# Fitting an antibody to a charged and oily surface of IspD

How do you hold on to a surface that is partly oily and partly charged? At our site, isoleucine, leucine and tyrosine side chains lie among lysines, next to a chain terminus with exposed backbone. Covering the oily parts generally pays, but a polar group that loses its water needs a new partner.

The target is 2-C-methyl-D-erythritol 4-phosphate cytidylyltransferase, or IspD, from Wigglesworthia glossinidia brevipalpis, and the binder is an antibody Fv. Every structure and binding outcome here is computed rather than measured.

Here is the target: MINHPEIIVIFPAAGIGKRMGYKYPKQYIKIKNKTILEHSISLFIDKIYVKKILIAINKKDYWFNKLSILKNKKINIVIGGKSRTESVISALKFVSKVDWVLVHDAVRPCLHKNDLNKLLKVINISPFGAILAAPIYDTVKKSYGNFISHTIKRNKLWRALTPQLFNLKILINCLKIITSKGEIITDESSALEKCGYKLNLVHGRSDNIKITYPEDLNFANFFINNIKE

And here is our starting antibody: VH: QVQLVQSGAEVKKPGSSVKVSCKASGGDFSDYMMHWVRQAPGQGLEWIGQIIPLFGIATYNQKFKDKATITADESTNTAYMELSSLRSEDTAVYYCARMSYRGTMYLFDYWGQGTLVTVSS VL: DIQMTQSPSTLSASVGDRVTITCSASSSISNMHWYQQKPGKAPKLLIYAASSLESGVPARFSGSGSGTEFTLTISSLQPDDFATYYCQQHNSYPYTFGQGTKVEVK

Backbone model:
Amino acid sequence: MINHPEIIVIFPAAGIGKRMGYKYPKQYIKIKNKTILEHSISLFIDKIYVKKILIAINKKDYWFNKLSILKNKKINIVIGGKSRTESVISALKFVSKVDWVLVHDAVRPCLHKNDLNKLLKVINISPFGAILAAPIYDTVKKSYGNFISHTIKRNKLWRALTPQLFNLKILINCLKIITSKGEIITDESSALEKCGYKLNLVHGRSDNIKITYPEDLNFANFFINNIKE
Amino acid sequence: QVQLVQSGAEVKKPGSSVKVSCKASGGDFSDYMMHWVRQAPGQGLEWIGQIIPLFGIATYNQKFKDKATITADESTNTAYMELSSLRSEDTAVYYCARMSYRGTMYLFDYWGQGTLVTVSS
Amino acid sequence: DIQMTQSPSTLSASVGDRVTITCSASSSISNMHWYQQKPGKAPKLLIYAASSLESGVPARFSGSGSGTEFTLTISSLQPDDFATYYCQQHNSYPYTFGQGTKVEVK
């Protein structure tokens, strides 16, 4: 009988990634002979506490079946939905016999092991969960059309990163409530916030970037090299 | 290279306790399972228990549940095993071993040099 | 508990001999390994997953078997191979070892 926590990791990967200008989803762009998706999964695949990895793909995804990572028995695919939230909900239907889940962006290939470890230690101190986050360094402006409205005080503001760690039952219940009300959220932690749960904020590295624009590929290539060192 | 270095041999009287250390270097410590295995004189290998230092949760062979206490210190990359209420039959070499995951299999790939604990009056 | 039974307990052999050691499990297992132990030293992983050779282990060592019956073979015994060999299961708690097979000089 295993006593340590067992965790299921969910990757919502059903998006198309039109902002990159490519004819295929951005998670399948290669850096150093591996796709961005494979890089994003790689830190989790060999962890002794990771029971299963669930990847929510688009129902018209023609690229995933060609990846060698599919041969790993921890990897399971599910068909995602129209939104990130629907994709996570689809994956959660296949999650059982664990108390904790991680949700990680399919296009964050630069995660450091130490950040993952700091996040996971929250299991010992919180019944609810936590997110990785990094401080905002640039001045933040609110816009009105094409004009500056005002500067937002950046003190105590953070960029939300992934992975995000959640109590399984709480996440499921909060997502059900949010979707029943028709609310739109940008990350899973928002669902818990709206349900009144207090999540821990874990200081993560700023180089845990989400690949969004073409120039991010050069940054990711550089950061991936430094992780290996 | 991964290396596990254990504390030195101990001679103890019955009823006392001993704490054996296992310091890891050359690899990750926090998210690997560290195991303890004993070998009594002239006998085979017997699994005692395990810990993942990241979570600080130990699992024990039922035979040793009241005998051994396994802990870990991430700041020093050191796992510990404390044996309590020592008896002469606790005389053995005690090994630490790291468990690794390969494909779908778990295995002990690195072992400490062993610590002889002798219990005599 | 899964019992691991090795045969023989002791084996006398000469350099160049083909050596065969067997290990029987009390129930079907898939997560099974072989270790070598020399006097005064820690065990060393030799073969994992019944048949996969650990890095740095000479090709004269091989493993086979599945289910409840497993075999370690040394095709041509060398002086460095006189040692005690253990099989081990990682299928269920408690993890258990065979009683060992001592390979000694004839």

Antibody residues carry HC or LC, for heavy or light chain, and all other numbered residues are the target's. Numbering runs sequentially along each chain, without an antibody scheme. Each step is compared with the template, the best design so far.

## Step 1: HC p.Phe55Tyr

We begin in CDR-H2, where HC Phe55 rests against the target's Pro5 and Tyr49. The mutation adds a hydroxyl to its ring. Scoring HC p.Phe55Tyr suggests essentially unchanged binding, so the template stays.

The tyrosine hydrogen-bonds to the Pro5 backbone and lies against Leu120 and Ile123, but the antibody shifts, giving up contacts with His4 and Lys113. The gains and losses probably cancel.

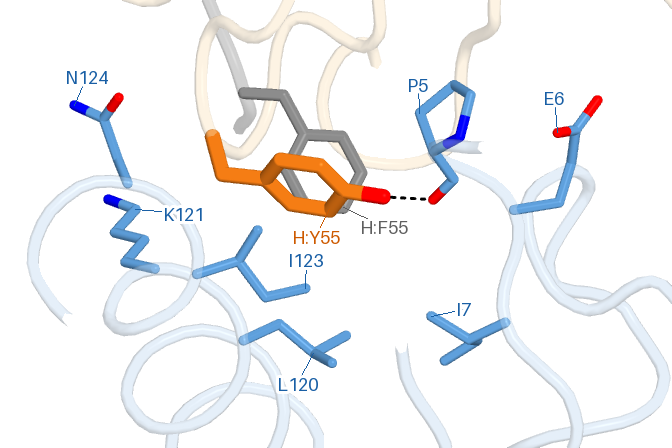
HC p.Phe55Tyr near Pro5, Leu120 and Ile123, with the old side chain gray, the new one orange and target residues blue. Here and below, any dashes link polar atoms that lie close in one sampled model; the text counts only contacts that most of the models share.

## Step 2: HC p.Thr59Glu

Further along CDR-H2, HC Thr59 just grazes the target's Met1 and Asn3. Suppose we put a long, acidic glutamate there. Were the binder to take on this mutation, the predicted result would be a loss of binding. We keep threonine.

The variant has no reliable modelled placement, so we can only speculate that glutamate reaches too far.

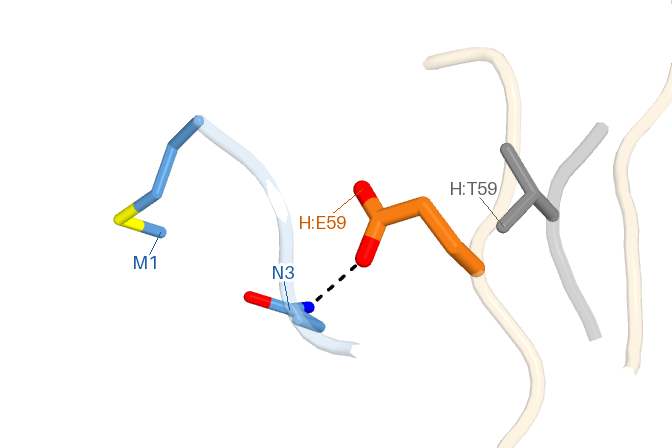
HC p.Thr59Glu beside target Met1 and Asn3.

## Step 3: HC p.Thr59Leu

Now the same threonine, with its faint touch on Met1 and Asn3, becomes a hydrophobic leucine. The sequence containing HC p.Thr59Leu is predicted to bind more loosely, and we set it aside.

Again the complex is too uncertain for us to read contacts. Perhaps a side chain that cannot hydrogen-bond has little to offer the polar groups here.

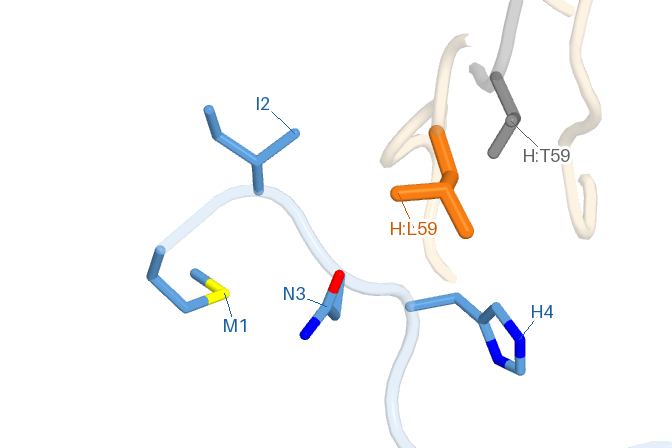
HC p.Thr59Leu with target Met1, Ile2, Asn3 and His4.

## Step 4: HC p.Thr59Asp

What about aspartate, one methylene shorter than glutamate, in place of that lightly touching HC Thr59? This variant's modelled engagement with the target likely intensifies, and it becomes the template.

The aspartate sits against Ile2 and hydrogen-bonds to His4 and the Asn3 backbone. Elsewhere, HC Tyr101 gains a hydrogen bond to Asn72. Charge alone cannot be the explanation, given glutamate, nor shape alone, given leucine. The site seems to favor hydrogen-bond acceptors on a short stem.

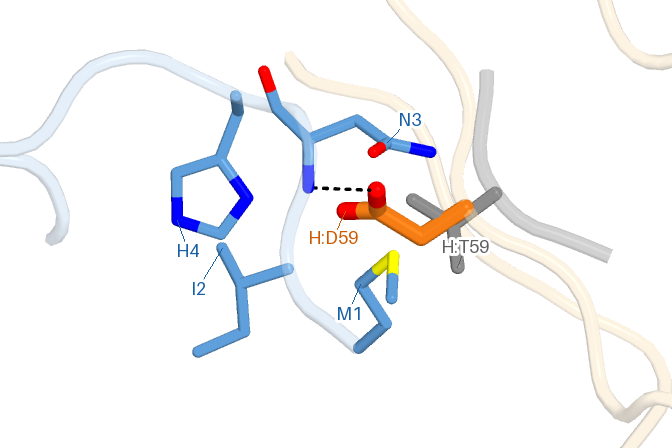
HC p.Thr59Asp alongside target residues Met1 through His4.

## Step 5: HC p.Met33Ala/p.Met105Glu

Here two methionines change together. HC Met33, in CDR-H1, leans on the target's Ile48 and shrinks to alanine. HC Met105, in CDR-H3, has no lasting partner on the target and becomes glutamate. Scoring the pair suggests better binding, and both mutations enter the template.

The alanine only brushes Ile48, while the glutamate forms a salt bridge with Lys73. HC Tyr32 also picks up a hydrogen bond to Asp46. The new charge pair is a plausible contributor, but we cannot divide the credit between simultaneous mutations.

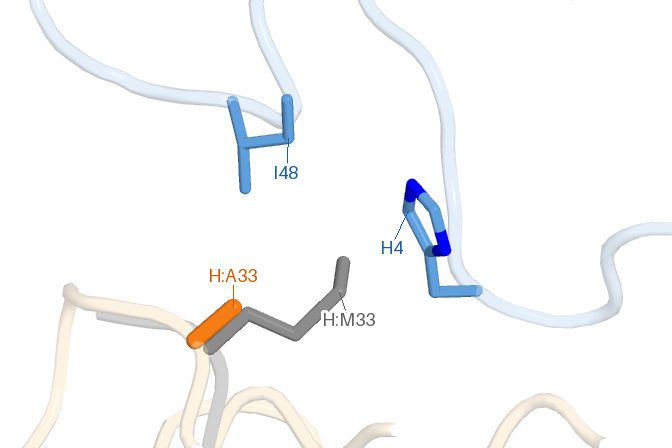
HC p.Met33Ala near target His4 and Ile48.

## Step 6: HC p.Ala33Met/p.Tyr106Phe

Next, HC Ala33, at the edge of Ile48, returns to methionine, and HC Tyr106 in CDR-H3 loses its hydroxyl. That tyrosine nestles among Asp46, Ile48 and Lys74, hydrogen-bonding to Lys74 and the Lys47 backbone. Were the binder to take on both mutations, we would expect a large loss of binding. Neither is kept.

No dependable arrangement of the complex emerges. Phenylalanine cannot make the hydroxyl's hydrogen bonds, which may matter, but the returning methionine could share the blame.

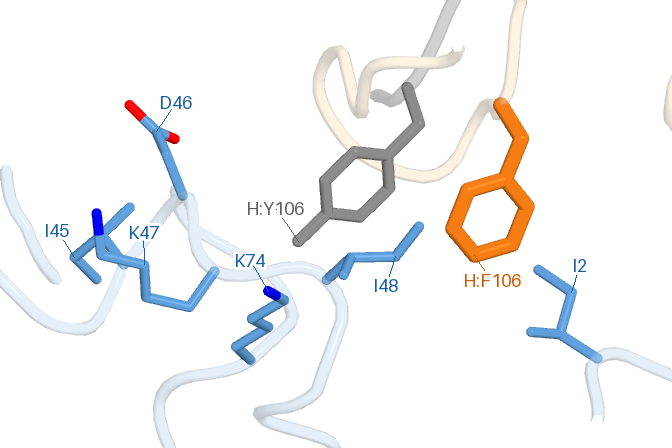
HC p.Tyr106Phe among target Asp46, Lys47, Ile48 and Lys74.

## Step 7: HC p.Tyr101His

Staying in CDR-H3, we find HC Tyr101 lying against Ile45 and Asp46 and hydrogen-bonding to Asn72. Histidine offers a smaller, more polar ring. The sequence containing it is computed to bind more loosely, so tyrosine stays.

Histidine touches Asp46 and hydrogen-bonds to it, but misses Ile45 and Asn72, while HC Tyr32 lets go of Asp46. Tyrosine's longer reach probably serves this stretch better.

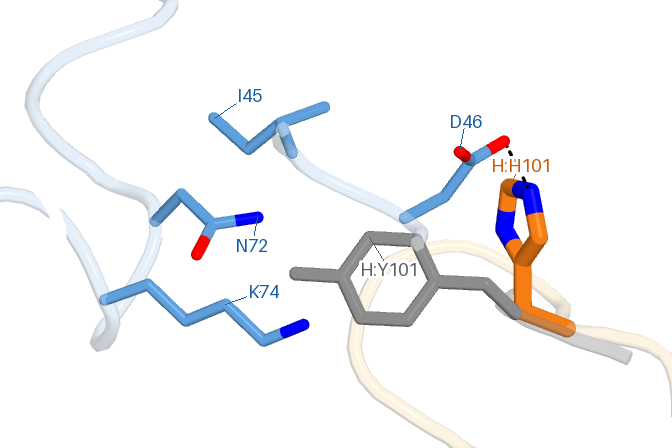
HC p.Tyr101His with target Ile45, Asp46, Asn72 and Lys74.

## Step 8: HC p.Thr104Gly

In the same loop, HC Thr104 rests on the target's Asn72. Glycine removes that side chain altogether. The variant's predicted engagement likely remains steady, and the template is unchanged.

Glycine makes only glancing contact with Lys73, and HC Tyr101 now reaches Lys74. Apparently the threonine's contact is either worth little or easily offset.

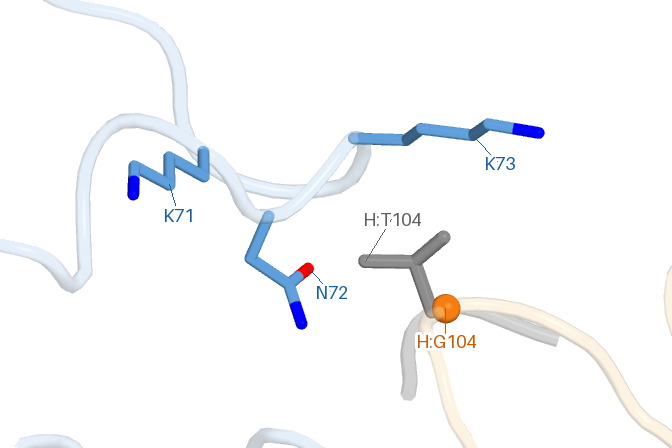
HC p.Thr104Gly beside target Lys71, Asn72 and Lys73.

## Step 9: HC p.Thr104Ser

Now take that threonine, still against Asn72, and remove only its methyl group. Scoring HC p.Thr104Ser suggests better binding, and we carry serine forward.

Serine settles against Lys73 and hydrogen-bonds to its backbone. HC Tyr101 gains contact with Lys74, though HC Tyr32 loses Asp46. Since glycine also brings that Lys74 contact, the hydroxyl is the likelier explanation: glycine lacks it, and threonine's methyl may hinder its placement.

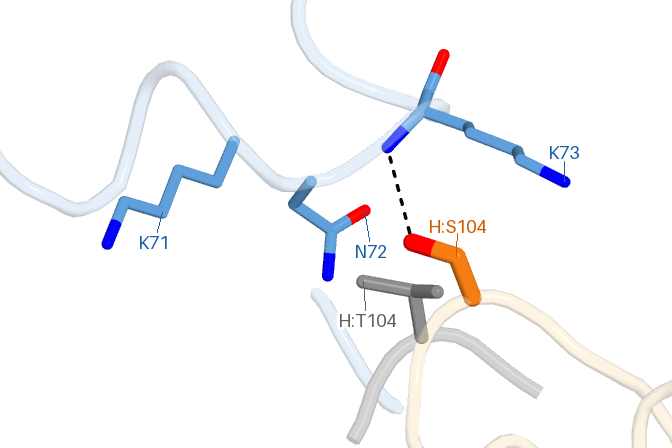
HC p.Thr104Ser next to target residues Lys71 through Lys73.

## Step 10: HC p.Met99Ile

Near the start of CDR-H3, HC Met99 skims the target's Ile48. Isoleucine is also hydrophobic, but branched and stiffer. Were the binder to adopt it, the computed result would be a loss of binding, so methionine remains.

Yet isoleucine fits more closely against Ile48, and HC Tyr32 recovers its hydrogen bond to Asp46. The contacts do not explain this outcome, which warns us against equating more contact with a better design.

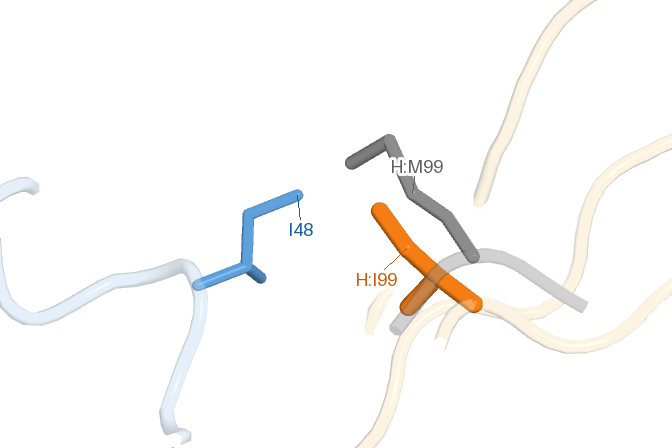
HC p.Met99Ile near target Ile48.

## Step 11: HC p.Met99Glu

The same methionine, on the fringe of Ile48, now becomes a charged glutamate. The sequence containing HC p.Met99Glu is predicted to bind more tightly and takes over as the template.

Glutamate itself scarcely meets Ile48, and the new hydrogen bond appears elsewhere, between HC Gln50 and the target's His4. The benefit may be indirect, or a negative charge may suit this lysine-rich surface in a way neither methionine nor isoleucine can. We see no salt bridge from this residue, however.

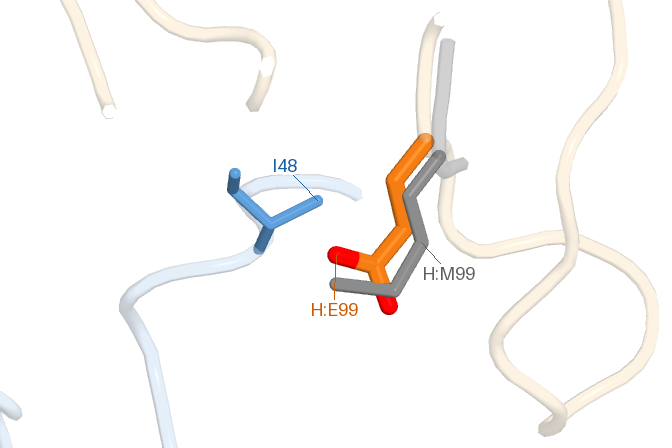
HC p.Met99Glu beside target Ile48.

## Step 12: HC p.Tyr106Val

We return to HC Tyr106, which in this template lies against Ile48 and hydrogen-bonds to its backbone. Valine removes both ring and hydroxyl. The variant's modelled engagement likely fades sharply, and we keep tyrosine.

Valine makes no persistent contact with the target, and the hydrogen bonds from HC Gln50 to His4 and HC Tyr101 to Asn72 disappear too. This mutation stands alone, so it points to the tyrosine as an anchor, though it cannot separate the ring's role from the hydroxyl's.

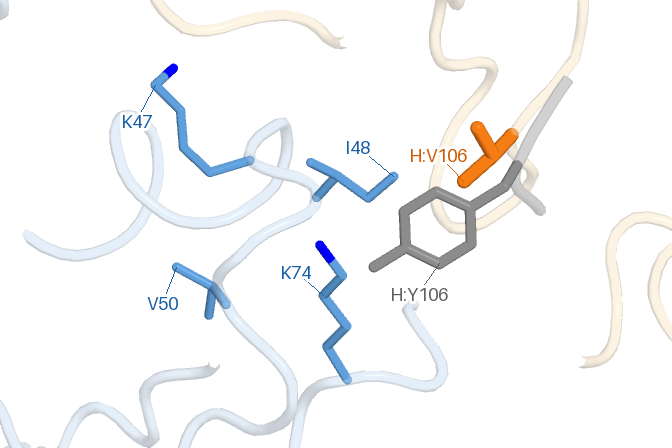
HC p.Tyr106Val with target Lys47, Ile48, Val50 and Lys74.

## Step 13: HC p.Glu105Ile

Next door, HC Glu105 pairs its charge with the target's Lys73. We exchange it for nonpolar isoleucine. Scoring this mutation suggests poorer binding, so glutamate stays.

Isoleucine finds no stable partner on the target, and HC Tyr106 loses its hydrogen bond to the Ile48 backbone. The salt bridge probably contributes directly and may also help position the loop.

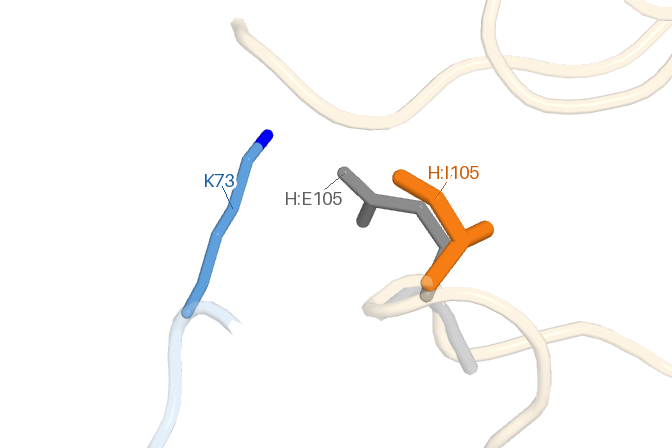
HC p.Glu105Ile near target Lys73.

## Step 14: HC p.Tyr32Ile

Over in CDR-H1, HC Tyr32 now has only a marginal contact with Ile48. Isoleucine trades its ring for a smaller, branched group. Were the binder to take on this mutation, we would expect about the same binding, and the template stands.

Isoleucine does not consistently reach the target. HC Ile52 gains contact with Tyr49 as HC Leu54 loses it, among other exchanges that seem to balance out.

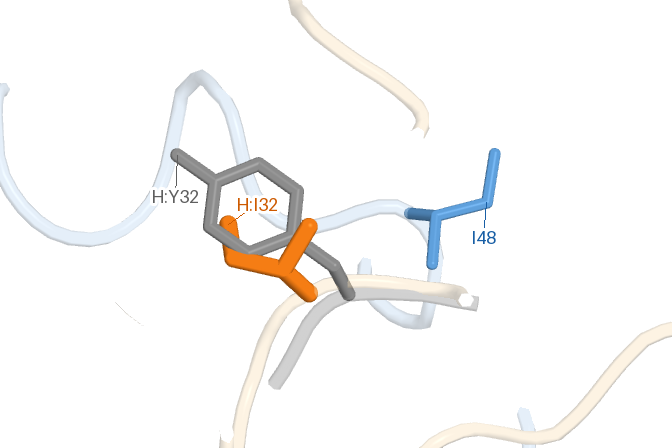
HC p.Tyr32Ile alongside target Ile48.

## What this target wants from a binder

Our best design carries HC p.Met33Ala/p.Thr59Asp/p.Met99Glu/p.Thr104Ser/p.Met105Glu. It is predicted to bind far better than the start, and its interface is modelled with confidence.

Here is its sequence: VH: QVQLVQSGAEVKKPGSSVKVSCKASGGDFSDYAMHWVRQAPGQGLEWIGQIIPLFGIADYNQKFKDKATITADESTNTAYMELSSLRSEDTAVYYCARESYRGSEYLFDYWGQGTLVTVSS VL: DIQMTQSPSTLSASVGDRVTITCSASSSISNMHWYQQKPGKAPKLLIYAASSLESGVPARFSGSGSGTEFTLTISSLQPDDFATYYCQQHNSYPYTFGQGTKVEVK

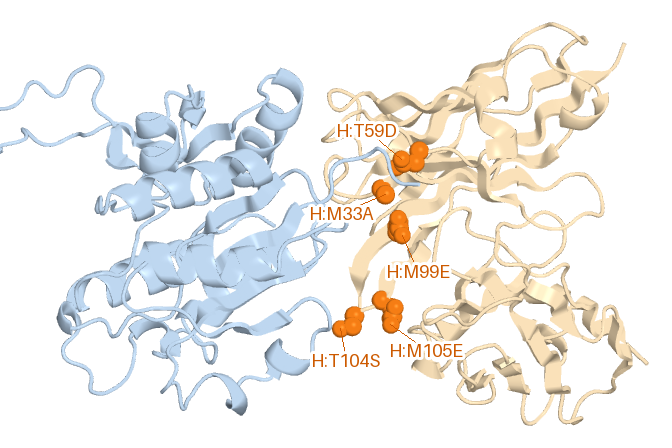
The whole final complex, with the target pale blue, the binder pale orange and side chains that differ from the start as orange spheres.

So what should we take away? The predictions favor hydrophobic and aromatic contacts supported by acids, almost all from the heavy chain, with LC Tyr93 touching Ile2. HC Ile52, HC Leu54 and HC Phe55 cover the region around Ile48, Tyr49 and Leu120. HC Asp28, HC Asp31, framework HC Glu74 and HC Glu105 pair with Lys113, Lys47, Lys121 and Lys73, respectively, although only the last pairing is probed directly.

They also favor short polar side chains facing the target's backbone: aspartate at HC 59 and serine at HC 104. Tyrosine is preferred at HC 101 and especially HC 106, where it combines packing with hydrogen bonding. Glutamate is preferred at HC 99 for less certain reasons, while alanine at HC 33 is never judged alone.

Tyrosine at HC 55 and isoleucine at HC 32 appear tolerated, without gain. What the predictions tell us to avoid is shrinking the tyrosines at HC 101 and HC 106, putting glutamate or leucine at HC 59, and trading the acids at HC 99 and HC 105 for isoleucine.